A serine at the head of a helix marks this site on a bacterial acyl carrier protein, a family known for carrying growing acyl chains on an arm attached to that serine. Hydrophobic and acidic side chains lie around it, on helices and adjoining loops.

The target sequence: MTVLNETTIRSALRAFIMESFLFGNTEQAFDDSDSFMENGIVDSTGILELISFIEEQYNIQIDDEELIPENLDSINNLVSFIARKTAKMG

The starting nanobody: DVQLVESGGGVVQPGGSLRLSCVASGYTDTIIEAGWYRQAPGKEREKVAHIIGRIWPVYADSAKGRFTISRDESKNTVYLQMNSLRPEDTAAYYCRAYTRLTKLHYWGQGTLVTVSS

Predicted structure:
Amino acid sequence: MTVLNETTIRSALRAFIMESFLFGNTEQAFDDSDSFMENGIVDSTGILELISFIEEQYNIQIDDEELIPENLDSINNLVSFIARKTAKMG
Amino acid sequence: DVQLVESGGGVVQPGGSLRLSCVASGYTDTIIEAGWYRQAPGKEREKVAHIIGRIWPVYADSAKGRFTISRDESKNTVYLQMNSLRPEDTAAYYCRAYTRLTKLHYWGQGTLVTVSS
Repeated sequence: MTVLNETTIRSALRAFIMESFLFGNTEQAFDDSDSFMENGIVDSTGILELISFIEEQYNIQIDDEELIPENLDSINNLVSFIARKTAKMG
Repeated sequence: DVQLVESGGGVVQPGGSLRLSCVASGYTDTIIEAGWYRQAPGKEREKVAHIIGRIWPVYADSAKGRFTISRDESKNTVYLQMNSLRPEDTAAYYCRAYTRLTKLHYWGQGTLVTVSS
């Protein structure tokens, strides 16, 4: 297995969020560190869609105990989490 | 299939409190998100509070600071503690759960909350 490129992961996540929750973004005014929930970028239903996208895109399974904001509530958290999960597969 | 049964609704005066319970049964899949919606007469059903996984709560603006959602996996139960109730909280409250493998939403039959002024 190859190491996934962090920049590619960020781009894919941003694209998915833009298309799915921000509808092509007219004000992409969120930083990679911004909380999805606190900033209204993604709601609880959107997190479920993110989970499905991530599991499918990166061929990983997110365990129930991993469903926490520290793993999932920002671009930075997602990138770090995906990197950890995919490294364990390798 | 998942079956959801709500309880704890009733009539309460403004400023009062109620605790809703939602017991889940009849499943082999994992519930990864559960929560509460409400529907007042003539209005669309709206989100109130949800819990993702075991410990991650998400609240609608109308619920923040007054309602607390929690989950007891040992009892397969999701609770909604509702404090400082207002007449506009009057609605039928419905439990909903989302299952991991089947990716289906299941609904309870609802419990009525009436806050009389």

All structures and effects described here came from computation, and none was measured in an experiment. Residues are numbered sequentially along each chain, not by an antibody scheme.

At the start, the binder's CDR2 laid Trp56 against the target's Met37, Ile47, Ile68, Pro69, Leu72 and Asp73, while its Ile52 and Val58 flanked that serine, Ser44. Binder residues Ile32, Glu33 and Tyr98 gathered around target Leu48. The binder's Lys47 paired with target Asp43, and its Arg100 with target Glu55 and Asp64. Each mutant was made from, and compared with, the best design so far, called the template. All mutations were in the nanobody.

## Mutant 1

Changing isoleucine 52 to threonine, glycine 53 to alanine, tyrosine 98 to phenylalanine and lysine 103 to aspartate was predicted to impair binding severely. No reliable pose emerged. Ile52 had rested on the target's Ser44 and Ile47, so a polar threonine may have weakened that packing, while aspartate added negative charge near an acidic surface.

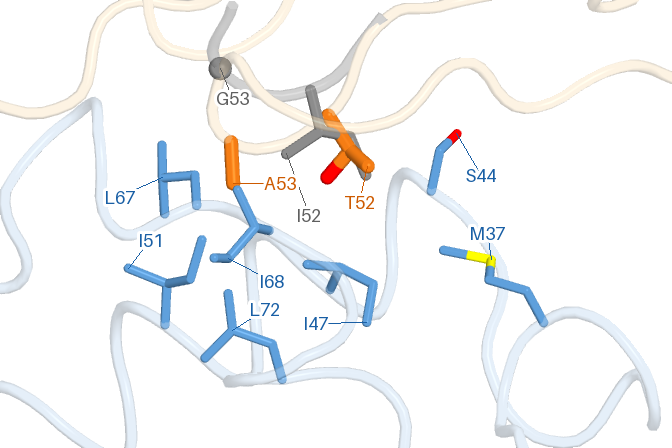
Isoleucine 52 to threonine and glycine 53 to alanine, overlaid on the earlier pose near target Ser44, Ile47 and Leu67, with old side chains gray, new ones orange and target residues blue. These views use one predicted model apiece and draw its polar contacts as dashes; only those that persist from model to model count as bonds in the text.

## Mutant 2

With tryptophan 56 to tyrosine and valine 58 to tyrosine, the design ranked far lower and could not be placed with confidence. Tyrosine's smaller ring probably covered less of the target's hydrophobic patch than tryptophan had. At 58, it may have crowded target Met37 and Ser44, where valine had fitted.

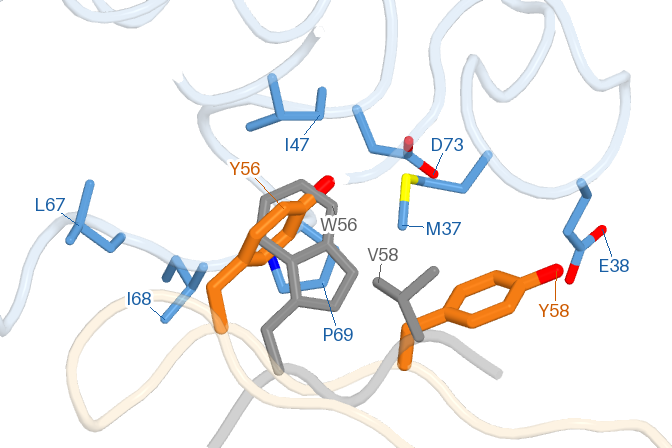
Tryptophan 56 and valine 58 to tyrosine, near target Met37, Ile47 and Pro69.

## Mutant 3

Isoleucine 32 to histidine, with lysine 103 to glutamine, was expected to hurt. In CDR1, Ile32 had packed against the target's Leu48 and Leu67, which the more polar histidine only grazed. Gln103 lost lysine's faint contact with target Ser52. A new hydrogen bond from binder Glu33 to target Ser44 apparently did not compensate.

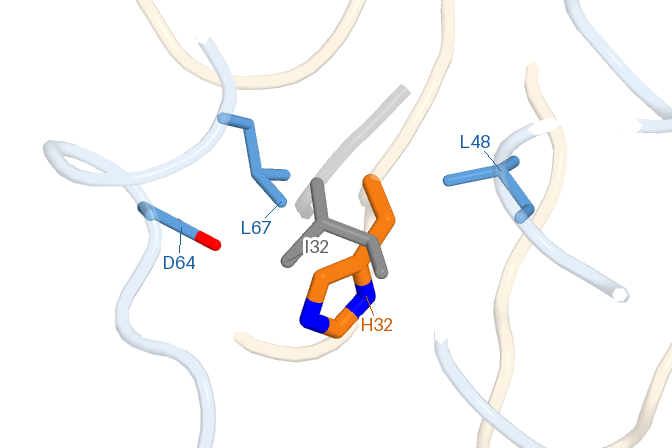
Isoleucine 32 to histidine, beside target Leu48, Asp64 and Leu67.

## Mutant 4

A mutant combining glutamate 33 to valine and tryptophan 56 to isoleucine was predicted to bind much worse. Its pose was uncertain. Isoleucine is hydrophobic but probably too small to span the target from Met37 to Leu72 as the indole had, though the change beside target Leu48 at position 33 may have contributed.

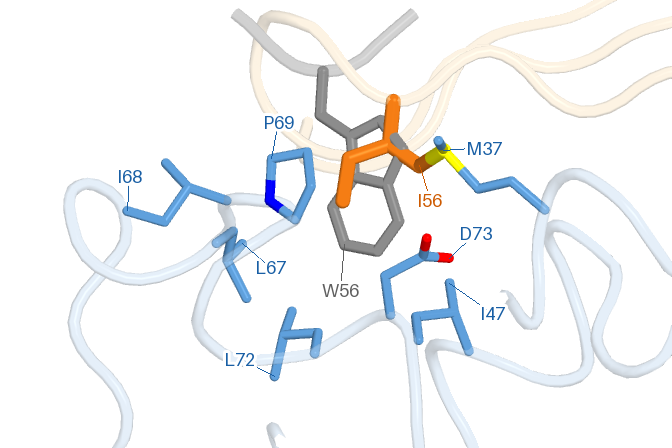
Tryptophan 56 to isoleucine, among target Met37, Ile47, Ile68 and Leu72.

## Mutant 5

Glutamate 33 to glycine and lysine 103 to arginine were together predicted to improve binding, and this mutant became the template. Where lysine had only brushed target Ser52, Arg103 packed against it and formed a salt bridge with target Glu56. Gly33 gave up most contact with target Leu48, but the binder's Ile52 now reached that leucine, and its His50 hydrogen-bonded to target Ser44. Removing glutamate may have let these neighbors settle closer.

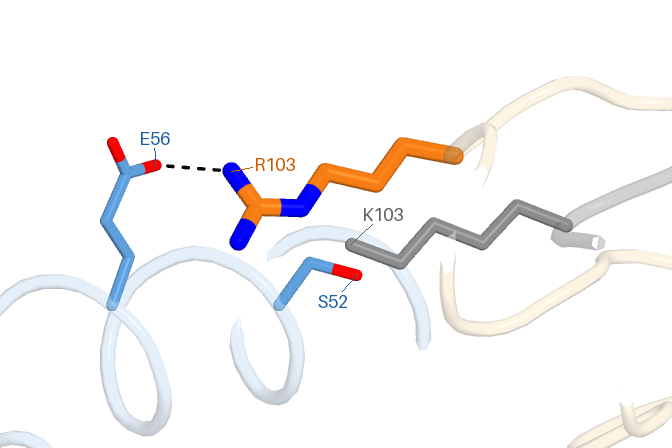
Lysine 103 to arginine, with target Ser52 and Glu56.

## Mutant 6

Isoleucine 52 to serine, glycine 53 to threonine, tryptophan 56 to valine and arginine 100 to tryptophan ranked far below the template. No dependable complex was found. The mutations shrank the hydrophobic core of CDR2 and removed the arginine that had bound the target's Glu55 and Ile62 backbone. Either loss could have been enough.

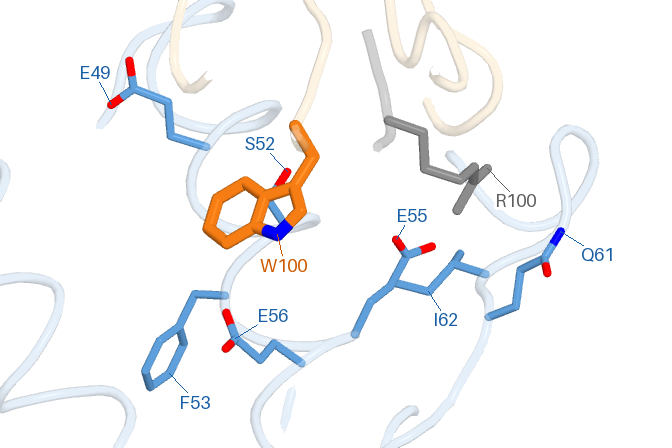
Arginine 100 to tryptophan, overlaid on the earlier pose near target Glu55, Gln61 and Ile62.

## Mutant 7

Mutating isoleucine 32 to leucine, glycine 33 to threonine, isoleucine 52 to valine and glycine 53 to phenylalanine was expected to hurt badly. The nanobody had no convincing placement. Gly53 had sat at the edge of target Leu67, where a ring may not fit, and valine offered less surface to target Ile47 and Leu48.

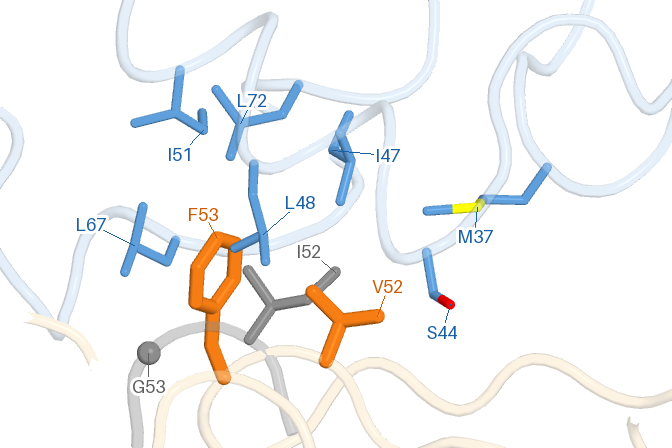
Isoleucine 52 to valine and glycine 53 to phenylalanine, near target Ile47, Leu48 and Leu67.

## Mutant 8

The combination of isoleucine 52 to valine, isoleucine 55 to arginine, arginine 96 to glycine and arginine 103 to glutamate was predicted to bind far worse. Val52 only skimmed the target's Ser44 and Ile47, and Arg55 lost isoleucine's packing on target Ile68. Gly96 no longer reached target Thr45. Glu103 forfeited the salt bridge to target Glu56, which would be expected to repel it.

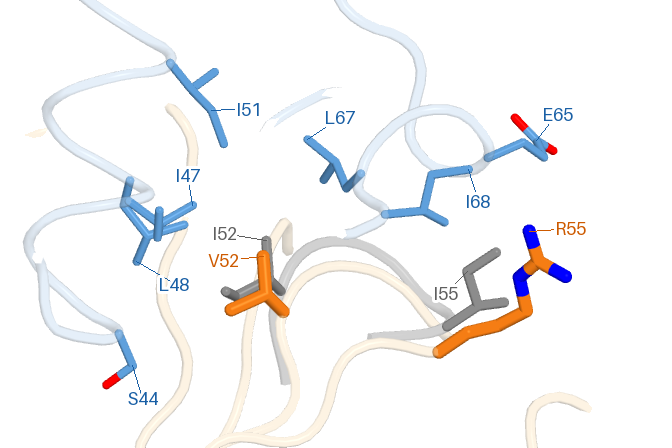
Isoleucine 52 to valine and isoleucine 55 to arginine, near target Ser44, Ile47 and Ile68.

## Mutant 9

Glycine 53 to asparagine, tryptophan 56 to leucine, arginine 100 to glutamate and arginine 103 to phenylalanine ranked much lower. The pose was unresolved. Besides losing the indole, CDR2 gained bulk beside target Leu67, and CDR3 gave up the positive charges that had paired with target Glu55 and Glu56.

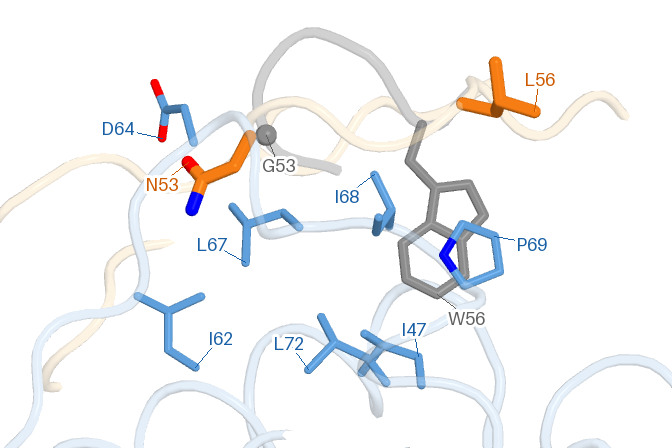
Tryptophan 56 to leucine and glycine 53 to asparagine, overlaid on the earlier pose near target Ile47, Leu67 and Ile68.

## Mutant 10

Together, isoleucine 32 to glutamine, isoleucine 52 to threonine, tryptophan 56 to leucine and histidine 105 to arginine were predicted to impair binding greatly. No trustworthy pose resulted. His105 had hydrogen-bonded to target Glu49, which arginine might also suit, so the likelier cause was reduced hydrophobic cover over target Ile47 and Leu48.

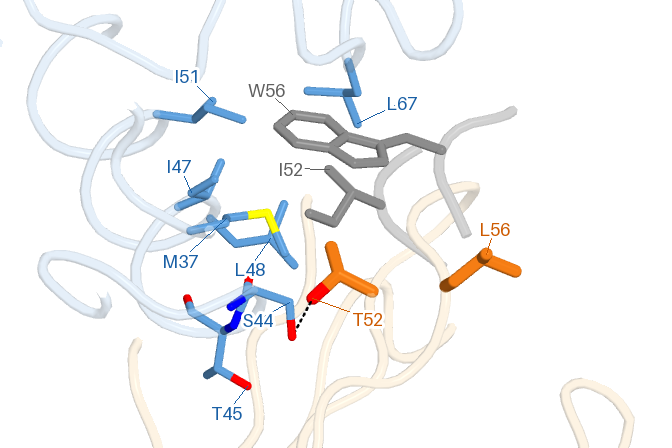
Isoleucine 52 to threonine and tryptophan 56 to leucine, near target Met37, Ile47 and Leu48.

## Mutant 11

With isoleucine 32 to leucine, glycine 33 to glutamate, isoleucine 55 to serine and arginine 103 to lysine, the mutant ranked about level with the template, which was kept. Leu32 packed on target Leu67, Glu33 on target Leu48, and binder Arg54 on target Glu65. These gains seemingly offset looser contact with target Ile68, the lost bridge to target Glu56 and the departure of binder His50 from target Ser44.

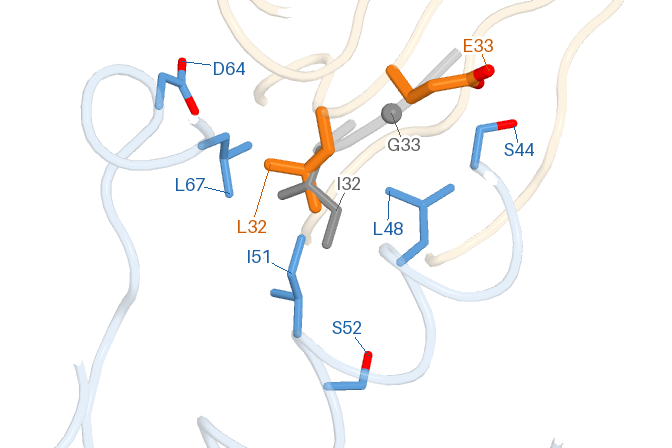
Isoleucine 32 to leucine and glycine 33 to glutamate, near target Ser44, Leu48 and Leu67.

## Mutant 12

Aspartate 29 to serine, isoleucine 55 to threonine, arginine 103 to lysine and histidine 105 to phenylalanine were expected to help, and all were carried forward. Phe105 traded histidine's hydrogen bond with target Glu49 for packing on target Thr45 and Leu48, while binder Ile32 settled onto target Leu48, Ile51 and Leu67. Fuller burial of this hydrophobic surface plausibly outweighed Thr55's lighter touch on target Ile68. Lys103 kept the bridge to target Glu56, so arginine was not required there. Ser29 made no lasting contact.

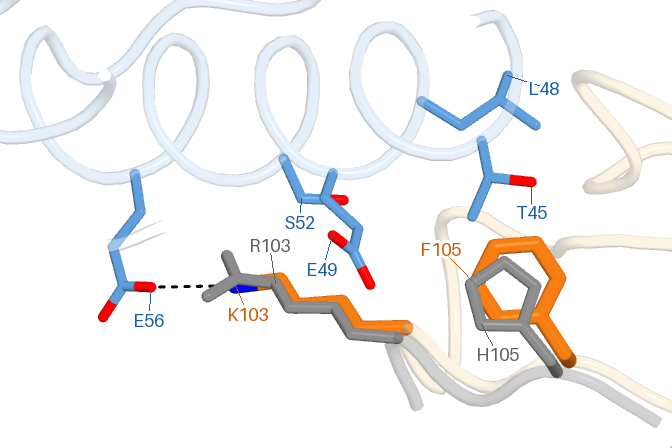
Arginine 103 to lysine and histidine 105 to phenylalanine, with target Thr45, Leu48, Ser52 and Glu56.

## Mutant 13

Threonine 30 to serine, arginine 54 to lysine, proline 57 to leucine and leucine 101 to arginine ranked higher, giving a new template. The contacts did not explain why. Lys54 kept arginine's salt bridge with target Glu65 but lost the one with target Asp64, and the other mutated positions stayed clear of the target. Loop flexibility or the added positive charge of Arg101 may have mattered.

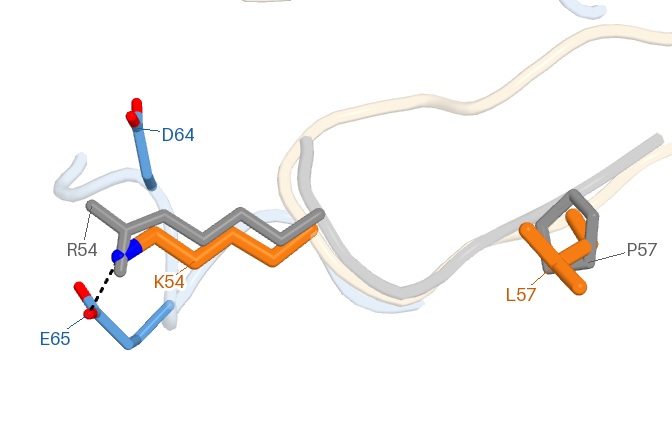
Arginine 54 to lysine and proline 57 to leucine, shown with target Asp64 and Glu65.

## Mutant 14

A design carrying isoleucine 32 to phenylalanine, tryptophan 56 to serine, arginine 96 to lysine and phenylalanine 105 to serine was predicted to bind much worse. It lacked a credible pose. Small polar serines presumably left bare the target surfaces that the two rings had covered, around Ile47 and Leu48. The hydrogen bond from binder Arg96 to target Thr45 was also at stake.

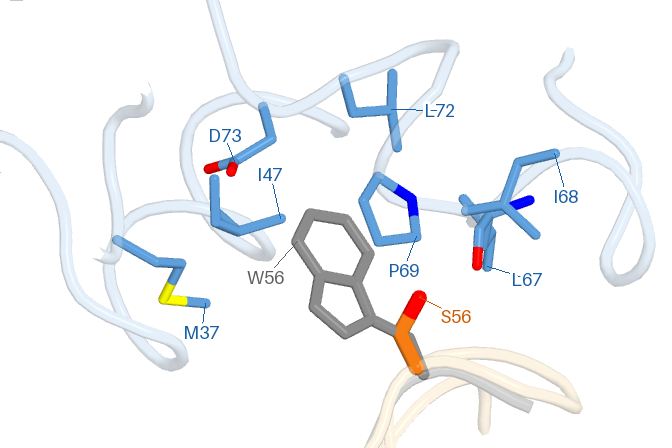
Tryptophan 56 to serine, overlaid on the earlier pose among target Met37, Ile47, Ile68 and Leu72.

## Mutant 15

Serine 30 to threonine, glycine 33 to glutamate, leucine 57 to proline and threonine 99 to valine were expected to hurt considerably. Of these, only Glu33 touched the target, packing on Leu48. Hydrogen bonds from binder His50 to target Ser44 and from binder Tyr37 to target Thr45 disappeared. Glutamate may have displaced them, but it had been tolerated in mutant 11, so the other mutations could share responsibility.

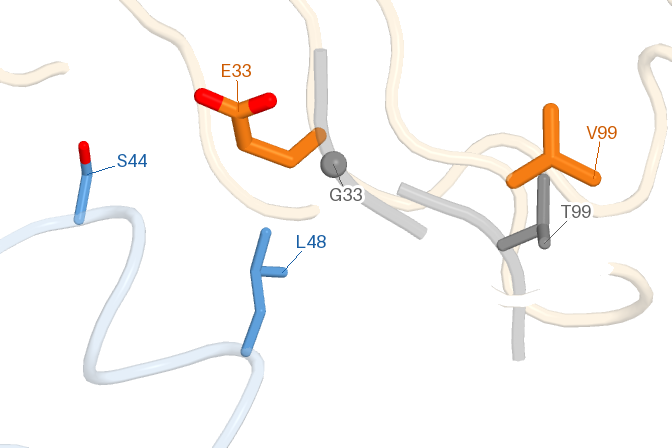
Glycine 33 to glutamate and threonine 99 to valine, shown with target Ser44 and Leu48.

## Mutant 16

Changing glycine 33 to alanine, lysine 54 to arginine, threonine 55 to isoleucine and threonine 99 to valine ranked far lower. Ala33 and Ile55 added packing on the target's Leu48 and Ile68, but Arg54 lost lysine's bridge to target Glu65. Although Val99 made no contact, nearby binder residues Arg96 and Tyr98 lost their hydrogen bonds to target Thr45 and Ser52, suggesting that CDR3 had shifted.

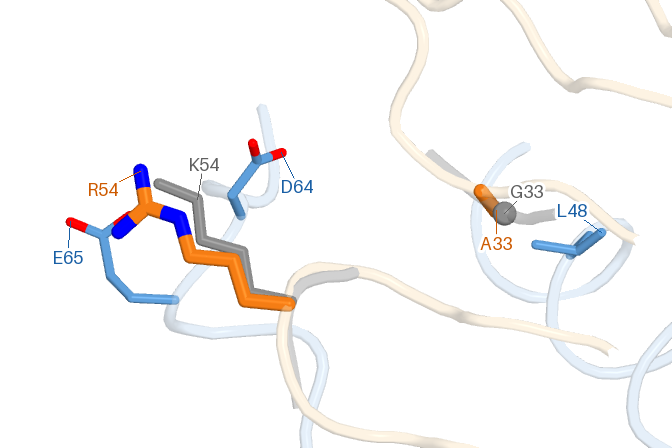
Lysine 54 to arginine and glycine 33 to alanine, with target Leu48, Asp64 and Glu65.

## Mutant 17

Isoleucine 32 to tyrosine, threonine 55 to lysine, tyrosine 98 to proline and phenylalanine 105 to leucine were predicted to impair binding sharply. Tyr32 merely brushed the target's Leu48 and Leu67, perhaps too bulky to nestle there. Pro98 still met target Leu48 but could not donate tyrosine's hydrogen bond to target Ser52. Neither Lys55 nor Leu105 held any contact.

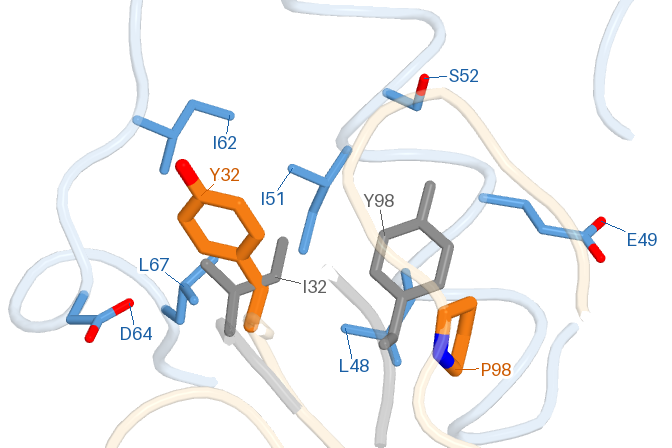
Isoleucine 32 to tyrosine and tyrosine 98 to proline, near target Leu48, Ser52 and Leu67.

## Mutant 18

Glycine 33 to glutamate, paired with tyrosine 98 to arginine, was predicted to bind far worse. Arg98 stayed on target Leu48 but lost the hydrogen bond to target Ser52. Glu33 packed on the same leucine and bonded to target Ser44, while the binder's His50 and Tyr37 lost their bonds to target Ser44 and Thr45. New packing on target Leu67 evidently did not repay this rearrangement.

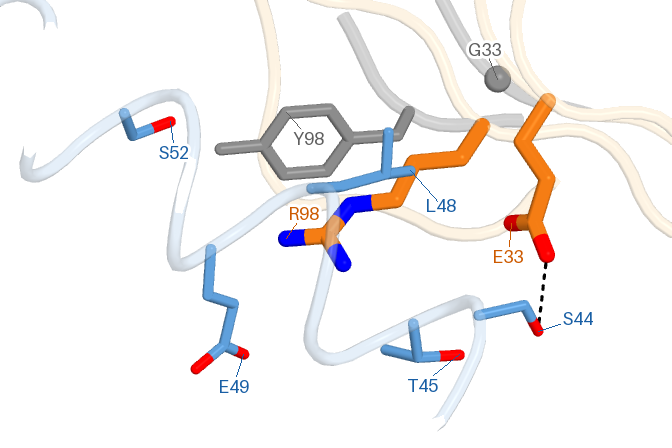
Tyrosine 98 to arginine and glycine 33 to glutamate, near target Ser44, Leu48 and Ser52.

## Mutant 19

Isoleucine 52 to leucine, arginine 96 to lysine, tyrosine 98 to phenylalanine and phenylalanine 105 to leucine ranked far lower. Leu52 extended its packing to target Leu48, and Phe98 to target Thr45, but without a hydroxyl Phe98 could not bond to target Ser52. Lys96 and Leu105 fell away from target Thr45, and binder Lys103 lost target Glu56. Conservative mutations thus seemed to loosen much of CDR3.

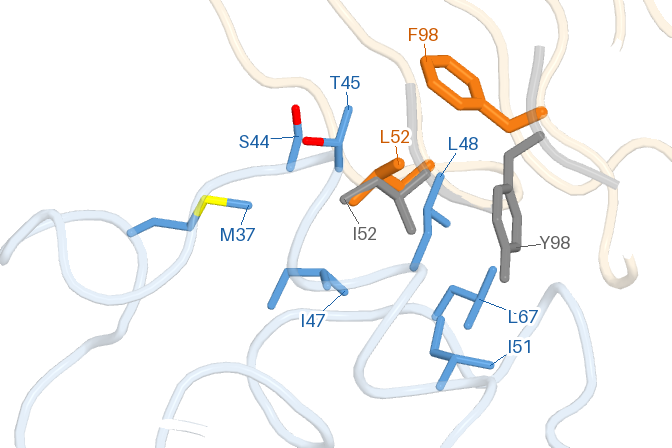
Isoleucine 52 to leucine and tyrosine 98 to phenylalanine, near target Thr45, Ile47 and Leu48.

## The best design

Mutant 13, which built on mutants 5 and 12, was the best overall. It ranked far above the starting nanobody and had a confidently predicted interface.

Its sequence: DVQLVESGGGVVQPGGSLRLSCVASGYTSSIIGAGWYRQAPGKEREKVAHIIGKTWLVYADSAKGRFTISRDESKNTVYLQMNSLRPEDTAAYYCRAYTRRTKLFYWGQGTLVTVSS

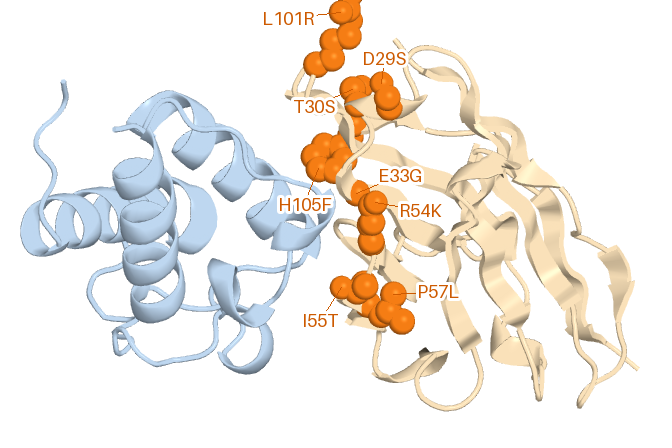
The final complex, with the target pale blue, the binder pale orange and side chains that differ from the start as orange spheres.

## What the target wants

The predictions favored Trp56 on the target's patch of Met37, Ile47, Ile68, Pro69 and Leu72, supported by the binder's Ile52 and Val58, with glycine at 53. Every mutant that replaced Trp56, Ile52 or Gly53 ranked far lower, although none of these was changed alone. Target Leu48 was best covered by an aliphatic side chain at binder position 32 and the rings of Tyr98 and Phe105.

Around that core, the preferred designs offered hydrogen bonds: binder His50 to target Ser44, Tyr37 and Arg96 to target Thr45, and Tyr98 to target Ser52. Glycine at binder position 33 accompanied this network. The acidic rim suited positive charges, with binder Lys47, Lys54, Arg100 and Lys103 meeting target Asp43, Glu65, Glu55 and Glu56, respectively. Binder Glu73 remained close to target Asp64, a possible repulsion that was never tested.

The predictions argued against shrinking the aromatic side chains, making the core polar, putting acids at binder positions 100 or 103, and gaining packing at the cost of the hydrogen bonds along the target's Ser44 helix.